The target is a bacterial nucleoside 2-deoxyribosyltransferase.

Target sequence: MKIYLAIKFHEDFSNRELIDQISSVLVSSGNEVTVLARDYEKWGEVKFSPDELMKLTFKITEESDLLLVEFSEKGVGLGIEAGYAHAKSVPIIVIAKTGSDISSTMQGIAKRVIFYNDPSELSVINL

Starting minibinder: QPARSPEEYEQARALKDALIELVRRAGDQEDAEFLEAFDDDGDDDVREFLQAAIEIYEEILAQ

All the structures and binding effects we discuss come from computation, not from measurement.

## Variant 1: E55->F

We begin with E55->F in the binder's third helix, and predicted binding is reduced. An aromatic ring replaces a charge, but neither this variant nor the starting design, our reference, docks reliably, so contacts cannot tell us why.

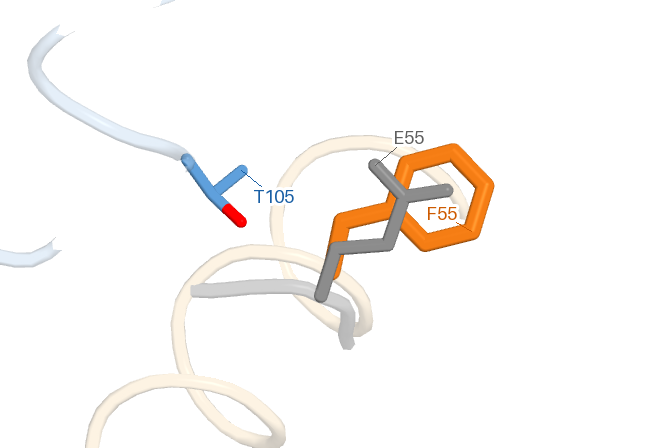
E55->F near target T105, with the old side chain gray, the new one orange and target residues blue. These views use one predicted model apiece and draw its polar contacts as dashes; some don't hold up in repeat predictions, and the text doesn't count them.

## Variant 2: F49->I

In the same helix, F49->I is predicted to be harmful. The side chain stays hydrophobic, trading its ring for a branched shape, and the binder's placement remains uncertain.

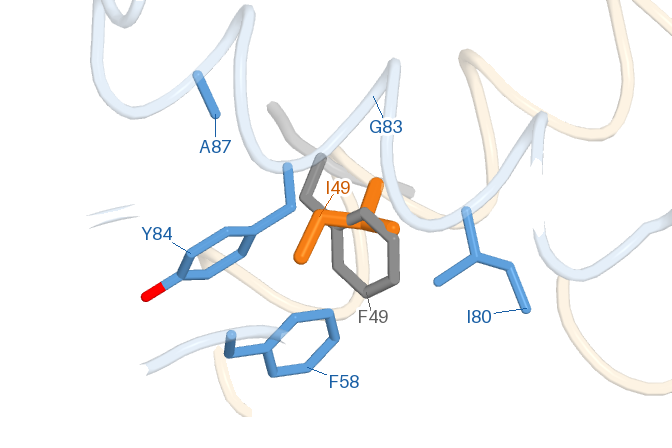
F49->I with target F58, I80, G83, Y84 and A87.

## Variant 3: F49->Y

What if we keep the ring and add a hydroxyl? F49->Y also comes out behind in the prediction, with no dependable pose to show what that polar group meets.

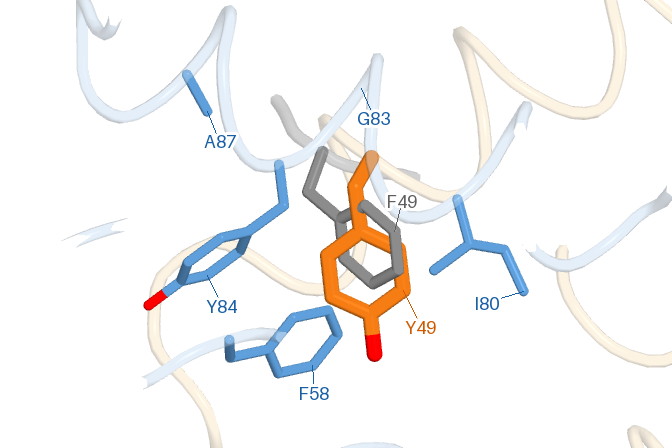
F49->Y among target F58, I80, G83, Y84 and A87.

## Variant 4: E59->Q

Near the end of the third helix, E59->Q has a negative predicted effect. Glutamine keeps roughly the same shape without the charge, but we have no trustworthy interface to interpret.

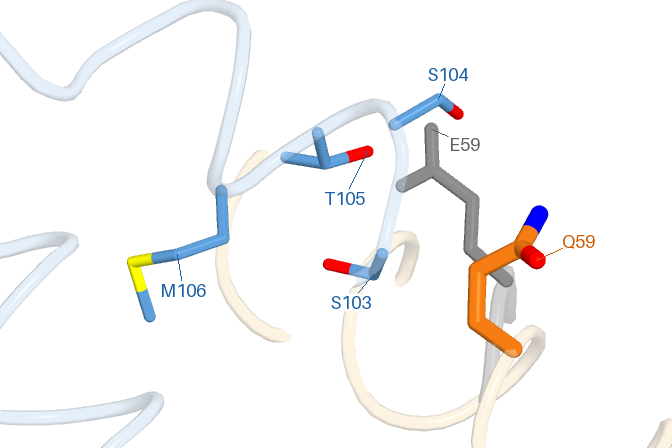
E59->Q beside target S103, S104, T105 and M106.

## Variant 5: D31->P

With D31->P, in the second helix, predicted binding is reduced. Proline lacks a backbone hydrogen bond donor and may disturb the helix, an inference from chemistry alone, since the docking is unsettled.

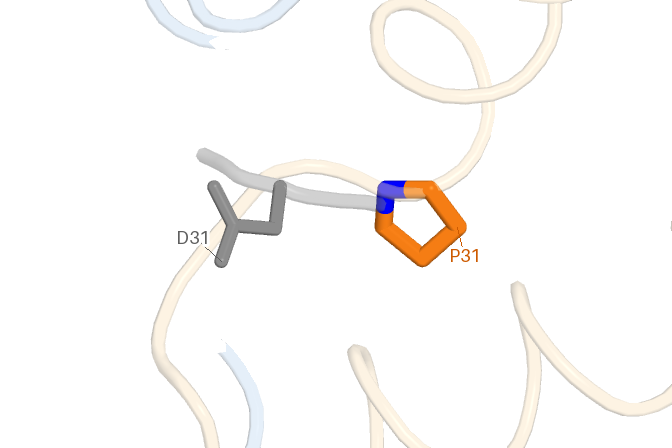
D31->P, with the old binder laid onto the new pose and no target residue close enough to draw.

## Variant 6: E48->Y

Back in the third helix, E48->Y is predicted to be harmful. Tyrosine offers a broad surface for packing, yet the binder still finds no convincing position.

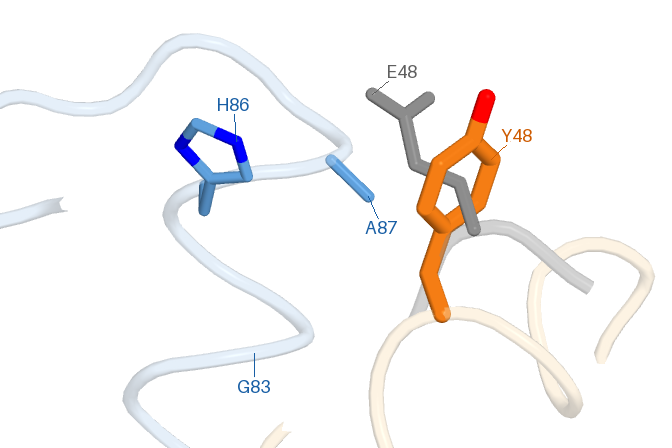
E48->Y with target G83, H86 and A87.

## Variant 7: I60->E

I60->E leaves predicted binding essentially unchanged. Swapping a hydrophobic side chain for an acid late in the third helix does not settle the pose, and we keep isoleucine.

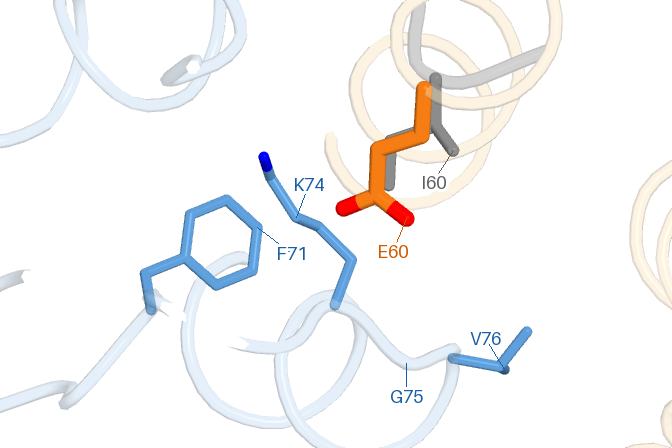
I60->E near target F71, K74, G75 and V76.

## Variant 8: S5->A/D28->E

Two loop substitutions, S5->A/D28->E, together come out behind in the prediction. One removes a hydroxyl and the other lengthens an acid. We cannot separate their effects, and there are no reliable contacts to consult.

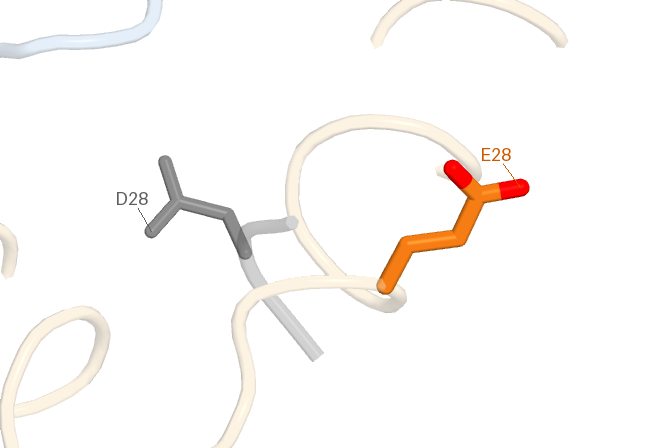
D28->E, with the old binder superimposed on the new pose and no target residue within drawing range.

## Variant 9: E48->M

E48->M is predicted to be harmless, about level with the reference, and is not retained. Flexible methionine may be easier to accommodate here than tyrosine, although the binding arrangement is still unresolved.

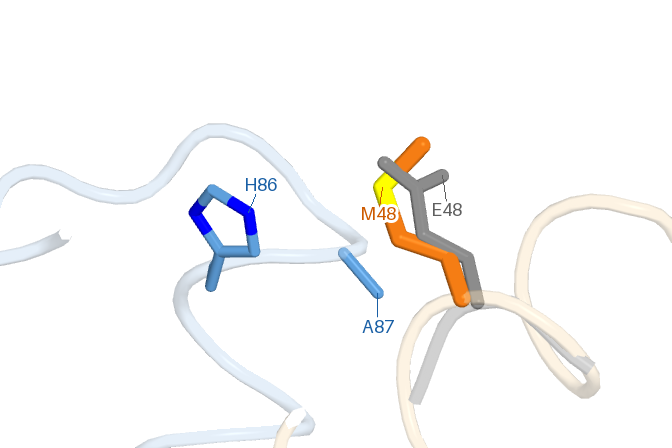
E48->M beside target H86 and A87.

## Variant 10: F34->Y/I56->A

For F34->Y/I56->A, the predicted effect is negative. The second helix gains a hydroxyl while the third loses hydrophobic bulk. Either could be responsible, and no credible pose helps us decide.

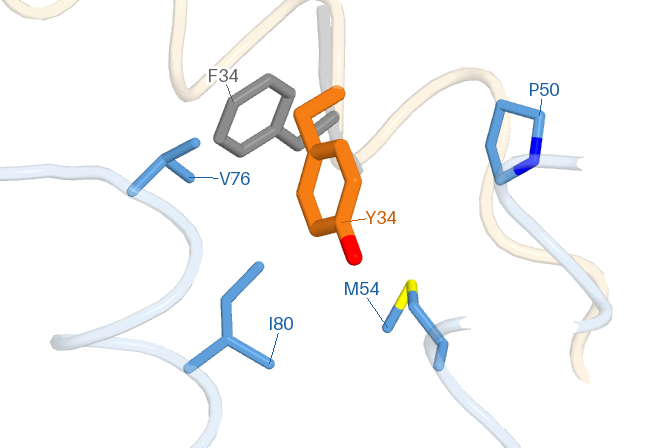
F34->Y with target P50, M54, V76 and I80, the old binder overlaid on the new pose.

## Variant 11: A52->V

With A52->V, in the third helix, predicted binding is improved. We now have a defined pose, in which binder V52 rests against target G83 and I109. Glycine has no side chain, so valine's two extra methyl groups plausibly fill space over it while reaching the hydrophobic isoleucine. This variant becomes the reference.

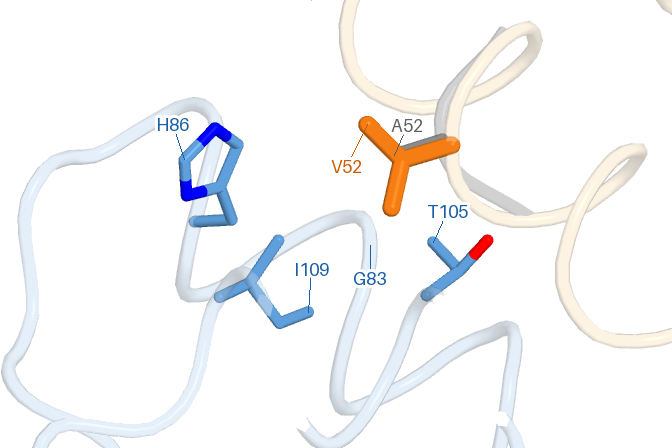
A52->V with target G83, H86, T105 and I109.

## Variant 12: F38->L/D39->S

In the loop after the second helix, F38->L/D39->S is predicted to be harmful. Binder F38 lies against target M54 and F58, whereas the smaller leucine only grazes them. Binder D39 brushes target M54, while serine holds no consistent contact.

Elsewhere, binder F34 gains target P50 but loses F58 and I80, and the salt bridge from binder D28 to target K8 disappears. The loop change seems to loosen the interface beyond its own neighborhood.

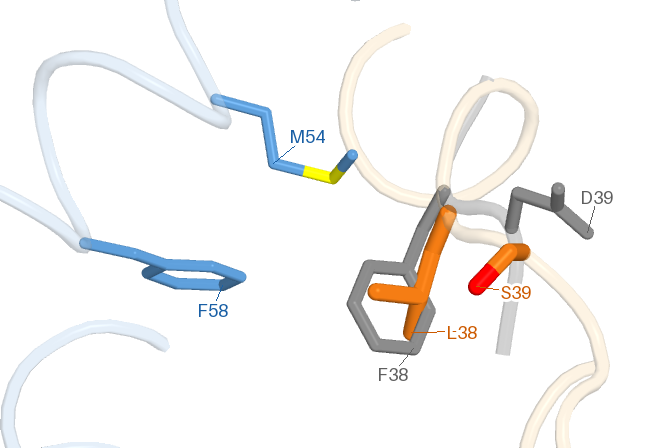
F38->L/D39->S beside target M54 and F58.

## Variant 13: F38->L

Taken alone, F38->L also reduces predicted binding. Where the ring had packed against target M54 and F58, we now cannot place the binder with confidence. So leucine is unfavorable in this reference even without the serine, perhaps because this arrangement depends on the ring's reach.

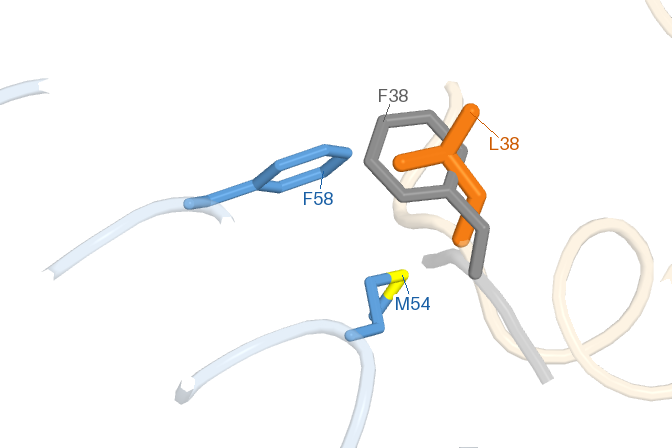
F38->L with target M54 and F58.

## Variant 14: F34->L/V52->G

F34->L/V52->G comes out far behind in the prediction. In the reference, binder F34 nestles among target L53, M54, F58 and I80, and binder V52 meets target G83 and I109. With both shrunk, the defined pose is lost. Reduced hydrophobic packing is a likely cause, and glycine may also weaken the helix, but we cannot divide the blame.

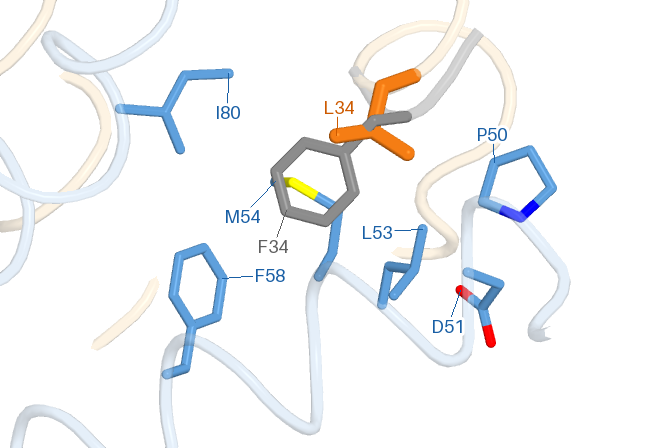
F34->L among target P50, D51, L53, M54, F58 and I80.

## Variant 15: F49->A

Returning to the third helix with F49->A, we find predicted binding greatly improved. The phenylalanine touches target F58, I80, G83 and Y84, and alanine keeps all but F58. The pose shifts: in the first helix, binder L19 gains target V76 and I80, and binder V23 also reaches V76. In exchange, binder D31 loses target I80, and binder F34 loses target F58 and I80.

We can infer that a small side chain lets the binder settle differently and engage its first helix. That fits the setbacks with bulky isoleucine and tyrosine, although those variants lack binder V52. Our reference now carries F49->A/A52->V.

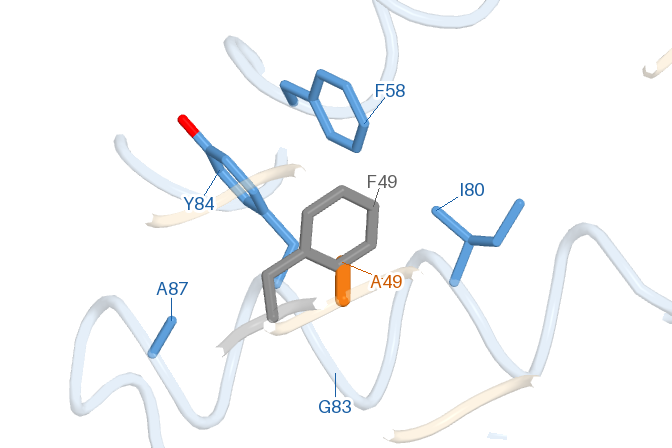
F49->A with target F58, I80, G83, Y84 and A87.

## Variant 16: I56->D

Further along that helix, I56->D has a negative predicted effect. Isoleucine sits against target F71 and T105. Aspartate instead hydrogen bonds to target S103 and touches M106, and binder D28 loses its salt bridge to target K8. The new hydrogen bond probably cannot repay the lost packing and the cost of putting a charge in partly nonpolar surroundings.

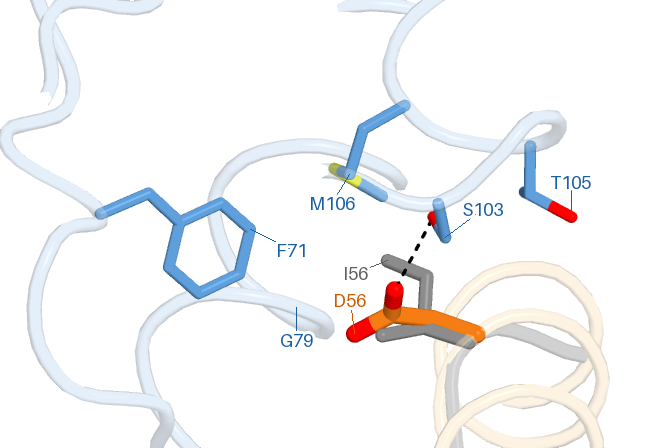
I56->D near target F71, G79, S103, T105 and M106.

## Variant 17: A37->G/F38->L

Where the second helix meets the loop, A37->G/F38->L is predicted to be helpful. Binder A37 leans on target P50, while glycine only skims P50 and D51. Binder F38 contacts just target M54 in this reference, whereas leucine reaches both P50 and M54. Binder D39 also gains target D51, and binder V46 loses target Y84.

Why does leucine now appear in a favorable variant? Glycine may let the loop adjust, or the pose adopted with binder A49 may suit it better. Neither substitution is tested alone on this reference, so the credit stays with the pair, and both are kept.

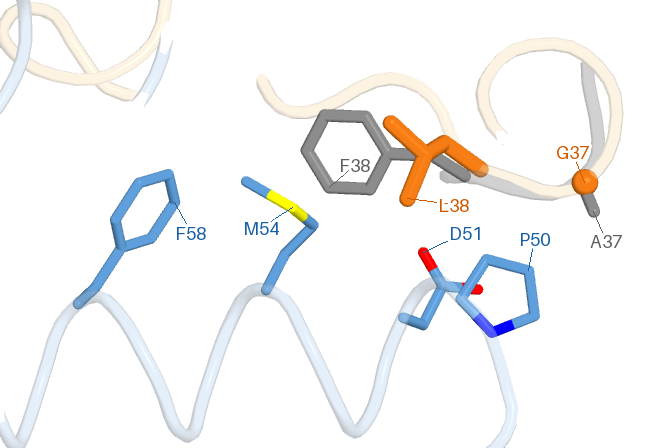
A37->G/F38->L with target P50, D51, M54 and F58.

## What the target asks of a binder

The best design carries A37->G/F38->L/F49->A/A52->V. It comes out far ahead of the start in the prediction, with a confidently modelled interface.

Final sequence: QPARSPEEYEQARALKDALIELVRRAGDQEDAEFLEGLDDDGDDDVREALQVAIEIYEEILAQ

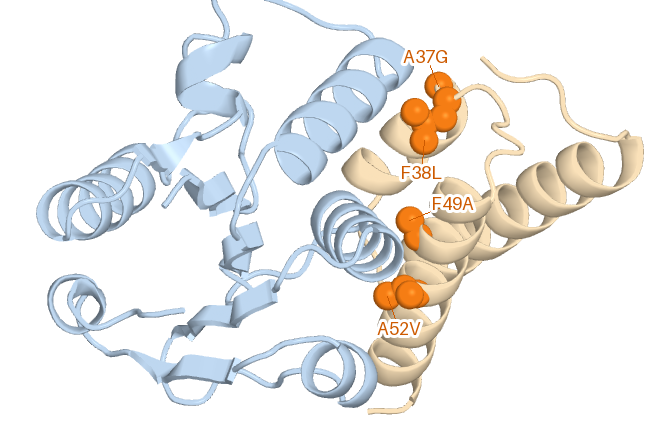
The whole final complex, with the target pale blue, the binder pale orange and side chains that differ from the start as orange spheres.

The predictions favor compact nonpolar side chains against the target helix bearing G79, I80, G83 and Y84: alanine at binder position 49 and the somewhat larger valine at 52, with A53 alongside. Larger hydrophobic residues surround them. Binder L19, V23, L35 and L50 cover the patch at target V76 and I80, binder F34 and L38 meet target P50 and M54, and binder I56 lies against target F71 and T105.

Polar contacts complete the modelled interface, though their individual value is less well tested. Binder D28 and D31 pair with target K8, and binder D45 with target K88. Binder Y57 hydrogen bonds to the backbone of target G75 and V76, and binder E59 to target S104 and T105.

On the binder, the predictions argue against bulk at 49, aspartate at 56, proline at 31, tyrosine at 48, phenylalanine at 55, glutamine at 59, and shrinking 34 and 52 together. They favor leucine at 38 only in the company of G37 and A49, so each side chain is best judged within the pose its neighbors create.